# Shaping a nanobody against alkylhydroperoxidase

A methionine on the enzyme alkylhydroperoxidase offers a binder both a greasy side chain to lean on and a backbone to hydrogen-bond with. Our starting nanobody meets it with two of its three binding loops, CDR2 and CDR3. Every structure and outcome here is a computed prediction, and nothing comes from an assay.

Target sequence: MYLKTVSDDEATGELAEVYEAERSDMGAVMNATRSLSARPDLAAPVEALLHQLRDGFSLGLEAFRMITLVVAKNVPSSYCSHVYFRGLSRFTGREKALAIQKDHRSAGLSEREVAMLDYAEQIAVDASRIDETHIERLRGVGFSDLEIADIAYAASFRSFLSRYFDAVGATAEPEFLDADEAVRATLSVGKA

Starting nanobody: QVQLQESGGGLVQAGGSLRLSCAASGTDIGGSRPGWYRQAPGKEREFVAAIGILGGTKYADSVKGRFTISRDNAKNTVYLQMNSLKPEDTAVYYCAVKESRWFSSPRPIYWGQGTQVTVSS

Predicted starting complex, target first:
């Protein structure tokens, strides 16, 4: 962590509520969450947006995790890649999650899923290249405008988080690192 | 399908020790918040201990310093080491797993069938 953050003992108000909720859920405050406290008044709104987006995601949590992992690769973010590889693995298993991370076009996904992840990838790499043909492709495989908006929100918000965490020096906790060295190396797509 | 299988219960004299185990299948305990609860006859089920993904532990006041929760993620198993047992610790002990919001939504709680611990005076 490059910046001063608020410790557990120093946290008050909404920040203390965020910290307590995360300790209750995770057993400690994540480095990513602590990094948000470098600007203390923004930690709770950022966490609330993440929870609202994820919990109400129109395409379900598995799709949310696929988007998150693909975006993390392409920002790039090692931290988010390590964390969300584990998140996606609970839905797909480790082998398929790794295949998606390596190349989502060759991981046995449906045409609809590939279109979603192509769009998310483009948002992470350079959203200025998106035009109506990208939207037409998504509609052509059955996405509604609400669903497309959700994909765009998920990809853009992950890009925001991933960039912020690296910008302020948040690093993955050892508990998120895979036991297999080859998998850890694959997921270390950016900062160590 | 999530299944939780407790073992290690039994009869023990006051001051003795037991180690409970809970083997999980259908979920990864390394991505969840496993814990132990207990229910004595005629009482409500109460929290005993839990361990989070990041290794932080929480204990009921009645067991702090005597009980230790741990886990082995490679074996997908959570343990409860119970030392200095008292007759008041007599209960059915349940393994429970709460899914973390990082890995699951909704976040149900899964329960084992329980294992009896009886502490004689």
């Amino acid at each position: 962590m490059y910046l001063k953050t608020v410790s557990d003992d120093e946290a008050t108000g909404e920040l203390a509520e965020v910290y307590e909720a995360e300790r209750s859920d995770m057993g400690a405050v994540m480095n990513a969450t602590r990094s948000l406290s470098a600007r203390p008044d923004l930690a709770a709104p950022v966490e609330a947006l993440l929870h609202q987006l994820r919990d109400g995601f129109s395409l379900g949590l598995e799709a949310f995790r696929m988007i998150t992992l693909v975006v993390a690769k392409n920002v790039p973010s090692s931290y988010c890649s390590h964390v969300y590889f584990r998140g996606l693995s609970r839905f797909t298993g480790r082998e398929k999650a790794l295949a998606i991370q390596k190349d989502h076009r060759s991981a046995g996904l449906s045409e609809r899923e590939v279109a979603m992840l192509d769009y998310a990838e483009q948002i992470a790499v350079d959203a200025s290249r998106i035009d109506e043909t990208h939207i037409e492709r998504l509609r052509g495989v059955g996405f509604s405008d609400l669903e497309i908006a959700d994909i765009a929100y998920a990809a853009s918000f992950r890009s925001f988080l991933s960039r912020y965490f690296d910008a302020v020096g948040a690093t993955a906790e050892p508990e998120f690192l895979d036991a297999d060295e080859a998998v850890r190396a694959t997921l270390s797509v950016g900062k160590a | 399908q999530v299944q939780l299988q407790e073992s290690g219960g039994g009869l023990v004299q006051a001051g003795g020790s037991l180690r409970l185990s809970c083997a999980a299948s259908g979920t990864d305990i390394g991505g969840s918040r496993p814990g132990w609860y207990r229910q004595a006859p005629g009482k409500e089920r109460e929290f005993v201990a839990a361990i989070g993904i990041l290794g932080g532990t929480k204990y009921a006041d009645s067991v702090k310093g005597r009980f230790t929760i741990s886990r082995d993620n490679a074996k997908n198993t959570v343990y409860l080491q119970m030392n200095s047992l008292k007759p008041e610790d007599t209960a059915v002990y349940y393994c429970a797993v709460k899914e973390s919001r990082w890995f699951s939504s909704p976040r149900p709680i899964y329960w084992g069938q329980g294992t009896q611990v009886t502490v004689s005076s």

Numbering is sequential along each chain, with no antibody scheme. That methionine is target Met26, and nearby lie the target's hydrophobic Met30, Val83 and Phe176 and charged Asp25, Arg86 and Arg90. Each round changes the best nanobody so far, called the template, and is judged against it.

## Round 1: G31N, R33K, G52Y

In CDR1, Gly31 grazes target Arg86 and Arg90, while Arg33 lies against target Ser24 and Asp25, hydrogen-bonding to the serine's backbone. In CDR2, Gly52 brushes target Met26 and Gly27. What happens with Asn, Lys and Tyr in their places?

Result: Predicted affinity rises, and this becomes the template. Asn31 hydrogen-bonds to target Arg86, Lys33 keeps the backbone bond, and Tyr52 covers target Met26 and Gly27. The added contact may outweigh losses such as binder Asp28's salt bridge, but no single change can be credited.

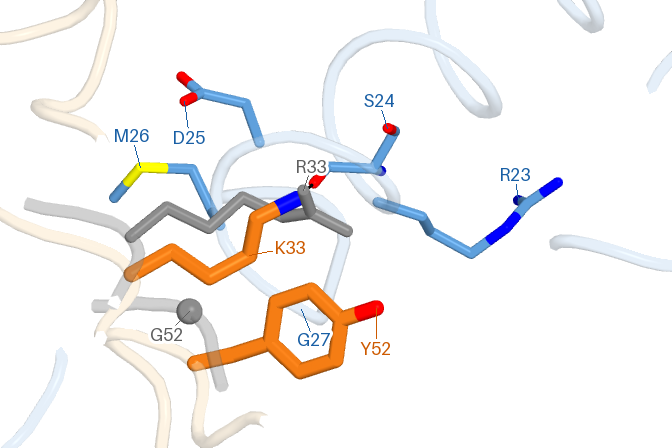
G52Y and R33K near target Ser24, Asp25, Met26 and Gly27, with old side chains gray, new ones orange and target residues blue. The close-ups each come from a single predicted structure, whose polar contacts are dashed; the text counts only contacts that most of the models share.

## Round 2: F103Y

Phe103, in CDR3, rests on target Gly87 and Phe176. What does adding a hydroxyl do?

Result: Predicted affinity falls sharply. Tyr103 contacts target Arg86 and Gly87 but leaves Phe176, possibly giving up hydrophobic contact without a hydrogen bond in return.

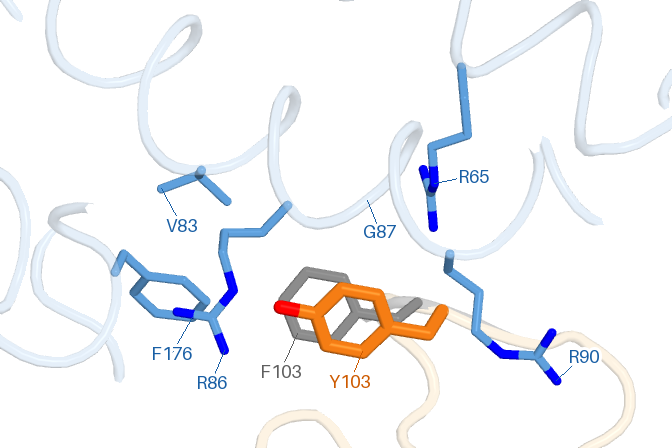
F103Y among target Arg86, Gly87 and Phe176.

## Round 3: S104G

Ser104, in CDR3, only skims target Leu61. Does its side chain matter?

Result: The change is predicted to be damaging. Gly104 makes only glancing contacts, and binder Trp102 loses target Val83. Glycine's flexibility may loosen the loop.

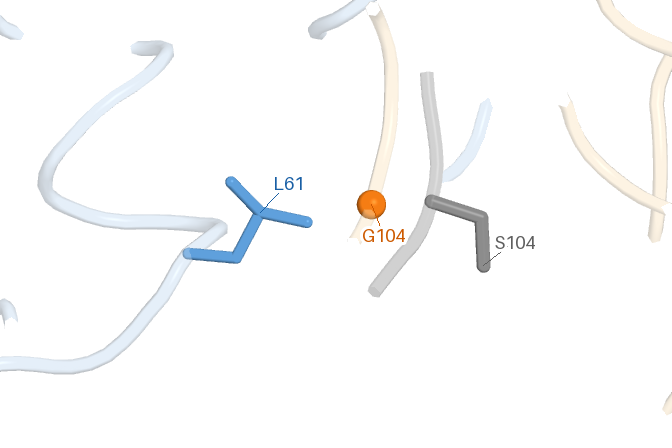
S104G beside target Leu61.

## Round 4: I53V, K98E, S105G

Ile53, in CDR2, touches target Met26 and Phe176. In CDR3, Lys98 has no lasting partner and Ser105 grazes target Asp55 and Leu61. How do two trims and a charge reversal fare?

Result: Together they are predicted to be tolerated, without a gain, so the template stays. Val53 keeps target Met26 alone, while Glu98 and Gly105 hold nothing steadily. The lost contacts may contribute little.

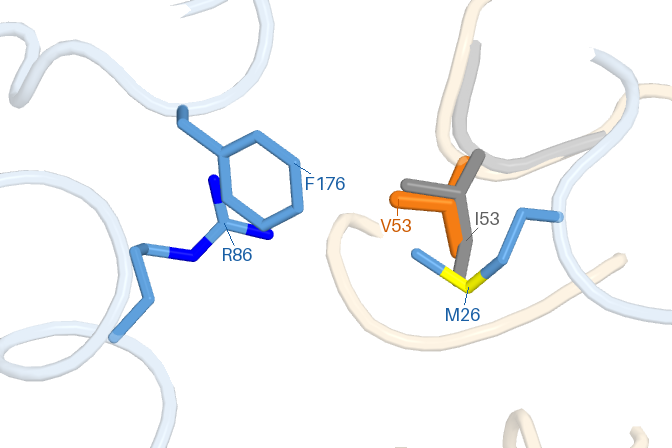
I53V near target Met26 and Phe176.

## Round 5: W102L

Trp102, in CDR3, spreads over target Glu22, Met26, Met30, Ala32, Val83 and Tyr84, and its backbone bonds to target Arg65. What does a smaller hydrophobic residue do here?

Result: Leucine is predicted to be advantageous and joins the template. It gives up target Glu22 and Ala32, keeps the rest and reaches Phe176. A branched side chain probably fits this methionine-lined hollow better than a broad ring.

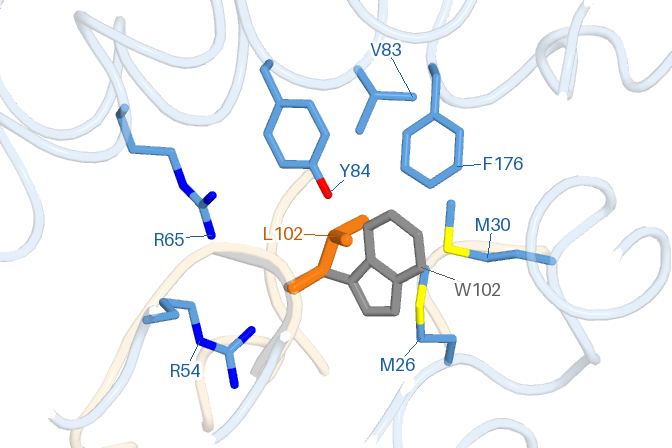
W102L among target Met26, Met30, Val83, Tyr84 and Phe176.

## Round 6: G30S, F103Y, S104G

Gly30, in CDR1, bonds through its backbone to target Arg86. Phe103 now touches target Val83, Arg86, Gly87 and Phe176, and Ser104 skims target Leu61. How do Ser, Tyr and Gly combine?

Result: Predicted affinity falls. Ser30 adds a hydrogen bond to target Arg86, and Tyr103 bonds to target Arg65 and the Val83 backbone while leaving Phe176. Gly104, still making only faint contacts, is a suspect given round 3.

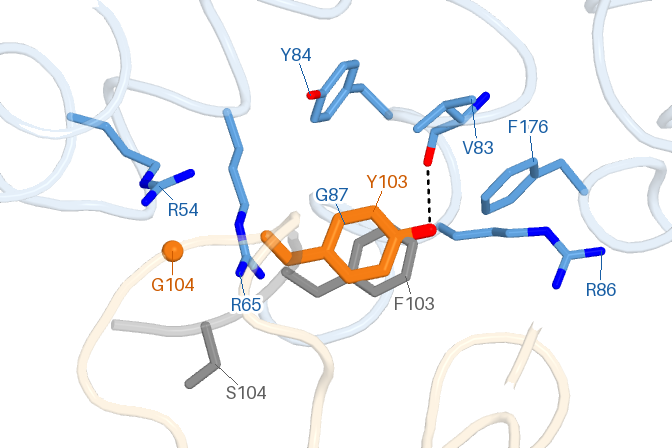
F103Y and S104G near target Arg65, Val83, Arg86 and Gly87.

## Round 7: F103V

Can valine replace the Phe103 ring against target Val83, Arg86, Gly87 and Phe176?

Result: The swap is predicted to be damaging. Val103 trades those partners for target Arg90, and binder Arg101 slips off target His51. Valine is probably too short to span the surface.

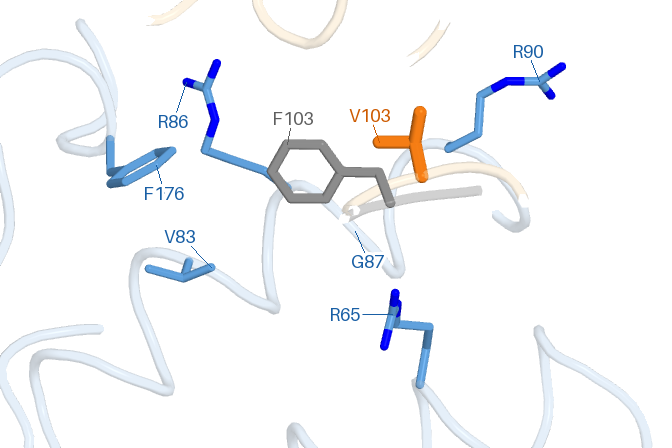
F103V among target Val83, Arg86, Gly87, Arg90 and Phe176.

## Round 8: L102F, R107L, Y110G

Within CDR3, Leu102 fills the hydrophobic hollow, Arg107 forms a salt bridge with target Asp25, and Tyr110 brushes target Arg90. What follows from Phe, Leu and Gly?

Result: Predicted affinity falls steeply. Phe102 misses target Phe176, as tryptophan did, and neither Leu107 nor Gly110 holds the target. Poorer fit, the missing salt bridge or a less supported loop could each contribute.

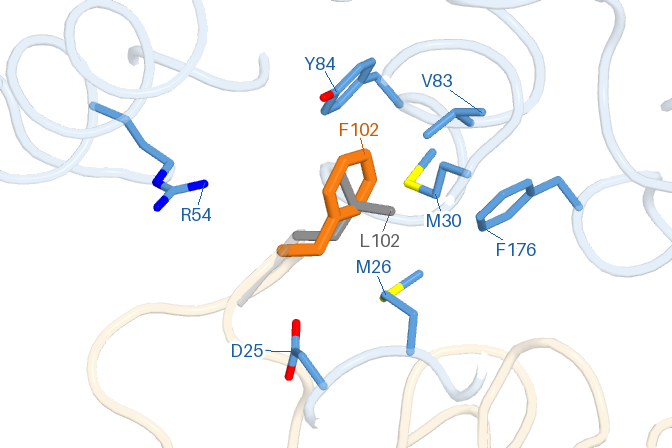
L102F among target Met26, Met30, Val83, Tyr84 and Phe176.

## Round 9: N31Y, K33R, L54V

Asn31 bonds to target Arg86, and Lys33 to the target Ser24 backbone. Leu54, in CDR2, pairs backbones with target Met26 and touches it along with Ala28, Met30, Glu173, Glu175 and Phe176. What if they become Tyr, Arg and Val?

Result: The set is predicted to be damaging. Arg33 and Val54 keep their predecessors' partners, but Tyr31 lies against target Arg86 without the hydrogen bond. Binder Leu102 and Phe103 also lose some packing, so the cost may be shared.

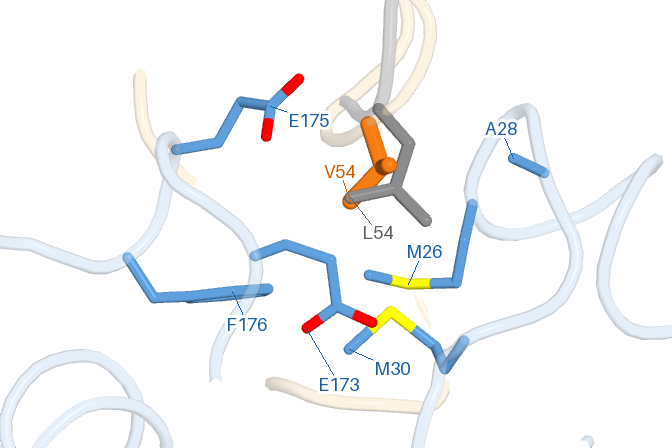
L54V among target Met26, Ala28, Met30 and Phe176.

## Round 10: F103Y

Phe103 still touches target Val83, Arg86, Gly87 and Phe176. How does tyrosine alone fare, now that its neighbour is Leu102?

Result: It is predicted to be tolerated, with no advantage, and phenylalanine stays. Tyr103 again leaves target Phe176, but unlike in round 2 it bonds to the target Val83 backbone and, through its own backbone, to Arg65. These bonds may compensate, suggesting that a change's effect depends on its neighbours.

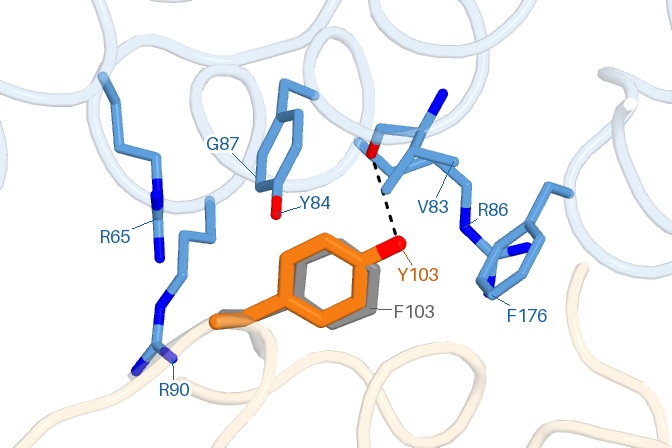
F103Y among target Arg65, Val83, Arg86, Gly87 and Phe176.

## Round 11: K33P, S100Y, F103W

Lys33 bonds to target Ser24, CDR3's Ser100 bonds to target Asp25, and Phe103 lies across target Val83, Arg86, Gly87 and Phe176. What do Pro, Tyr and Trp bring?

Result: Predicted affinity falls drastically. No reliable binding arrangement emerges, so contacts cannot explain why. Crowding or a distorted CDR1 is plausible.

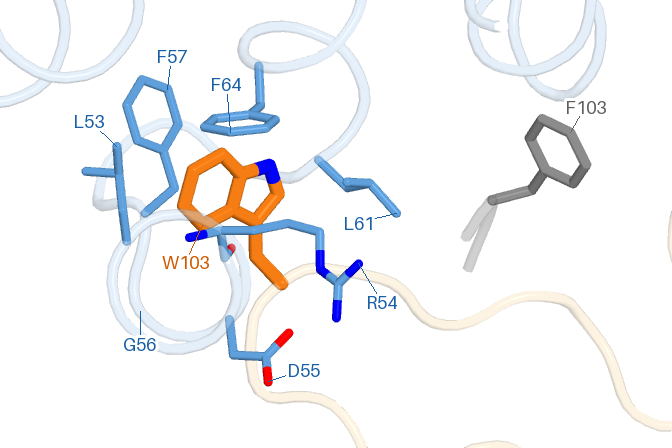
F103W laid onto the template's pose, near target Arg54, Asp55, Phe57 and Leu61.

## Round 12: G30S

Gly30 meets target Arg86 through its backbone. What does serine do on its own?

Result: Predicted affinity holds steady, and the template is kept. Ser30 adds a hydrogen bond to target Arg86, perhaps worth little more than the bonds to water it replaces. With F103Y also neutral on this template, S104G looks the likeliest cause of round 6's decline.

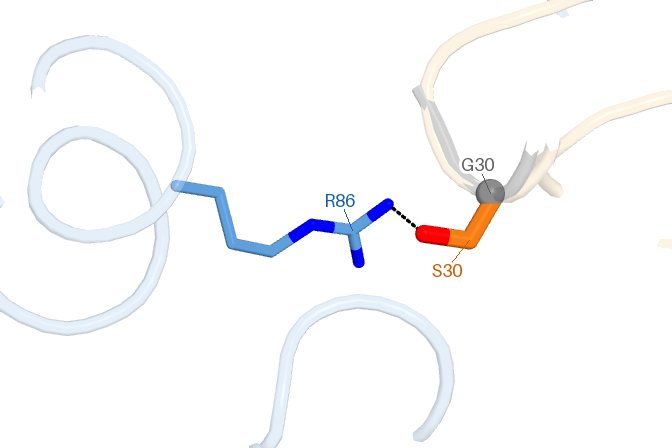
G30S beside target Arg86.

## Round 13: I53F, L54W, S100Y

Ile53 and Leu54 both touch target Met26 and Phe176, and Ser100 bonds to target Asp25. How do aromatic rings suit these positions?

Result: They are predicted to be severely damaging, and the complex cannot be modelled with confidence. Excess bulk is a reasonable guess. S100Y also appears in round 11, but is never tested alone.

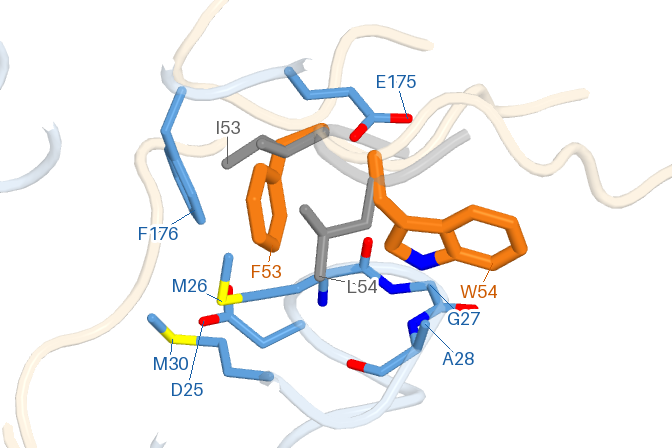
L54W and I53F laid onto the template's pose, near target Met26, Met30 and Phe176.

## Round 14: S105P

In the current template, Ser105 hydrogen-bonds to target Asp55. What does proline do in this stretch of CDR3?

Result: Predicted affinity rises, and Pro105 enters the template. It settles on target Leu61, binder Leu102's backbone bond moves from target Arg65 to Arg54, and CDR1 gains bonds to target Arg86 and Arg90. Hydrophobic contact and a stiffer loop may outweigh losing both the serine's bond and binder Arg107's salt bridge.

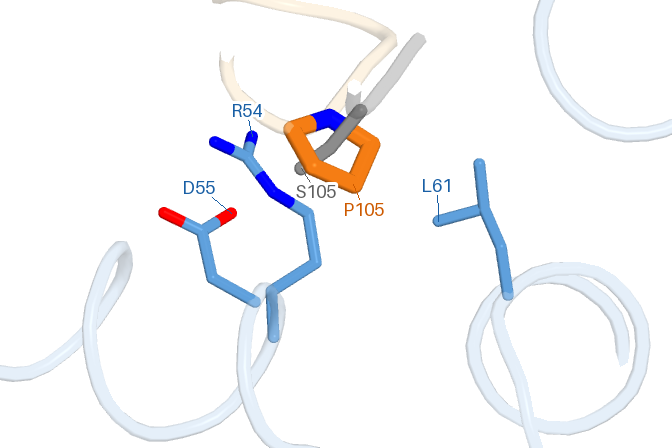
S105P near target Arg54, Asp55 and Leu61.

## Round 15: P106L

Next door, Pro106 just grazes target Asp55. What happens with leucine?

Result: The change is predicted to be damaging. Leu106 finds no stable partner, and the hydrogen bonds gained in round 14 disappear, although binder Arg107's salt bridge returns. Pro106 probably matters by shaping the loop.

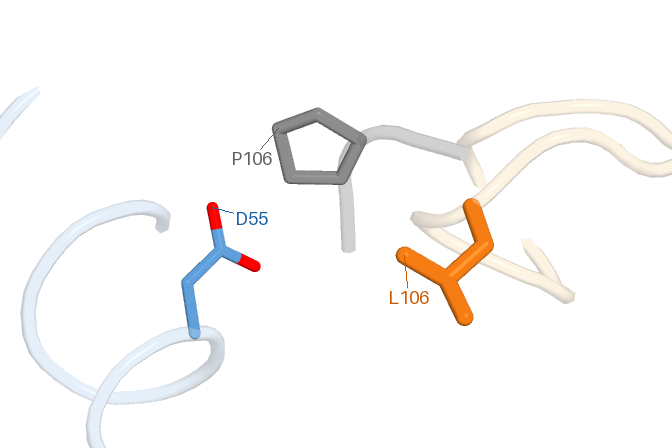
P106L near target Asp55.

## Round 16: F103L

Phe103 covers target Val83, Arg86, Gly87 and Phe176, with a backbone bond to target Arg65. Can leucine do the same job?

Result: Predicted affinity falls a long way. Leu103 keeps only target Gly87, and CDR1 loses bonds too. As with valine, greasiness seems insufficient without a flat ring.

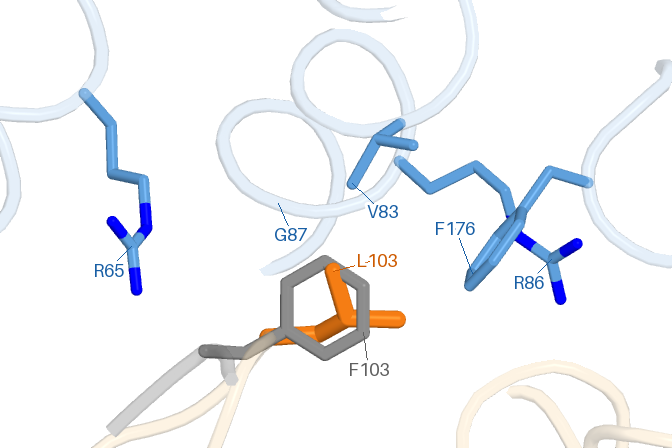
F103L among target Val83, Arg86, Gly87 and Phe176.

## What this target wants

The best design comes from round 14 and carries G31N, R33K, G52Y, W102L and S105P. Its predicted affinity is far above the start's, and its interface is modelled with confidence.

Final nanobody: QVQLQESGGGLVQAGGSLRLSCAASGTDIGNSKPGWYRQAPGKEREFVAAIYILGGTKYADSVKGRFTISRDNAKNTVYLQMNSLKPEDTAVYYCAVKESRLFSPPRPIYWGQGTQVTVSS

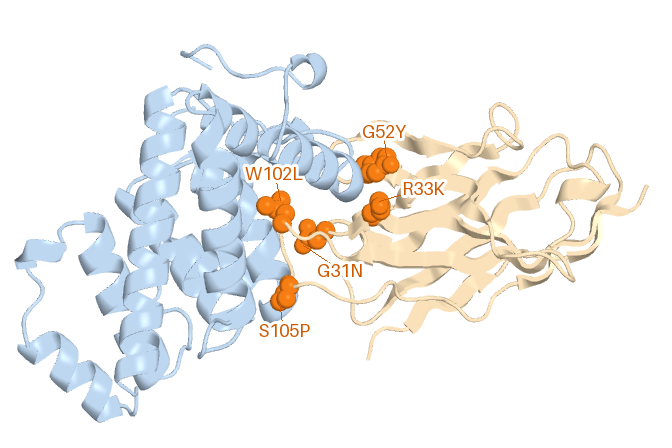
The final complex, with the target pale blue, the binder pale orange and side chains that differ from the start as orange spheres.

The predictions favor a closely fitted hydrophobic centre on the binder: leucine at 102 against target Met26, Met30, Val83 and Phe176, and phenylalanine at 103 over target Arg86 and Gly87. Tyrosine at 103 is tolerated only on the template containing Leu102. Binder Tyr52 and Leu54 enclose target Met26, though neither is tested alone.

Polar partners line the rim. Binder Asn31 and Glu99 meet target Arg86 and Arg90, Lys33 and Ser100 meet target Ser24 and Asp25, and Arg101 reaches target His51 and Asp55. The predictions also favor prolines at binder positions 105 and 106, probably to hold CDR3 in shape.

They argue against valine or leucine at 103, glycine at 104, tryptophan in place of Leu102, and several bulky rings added at once. An extra hydrogen bond alone need not raise predicted affinity.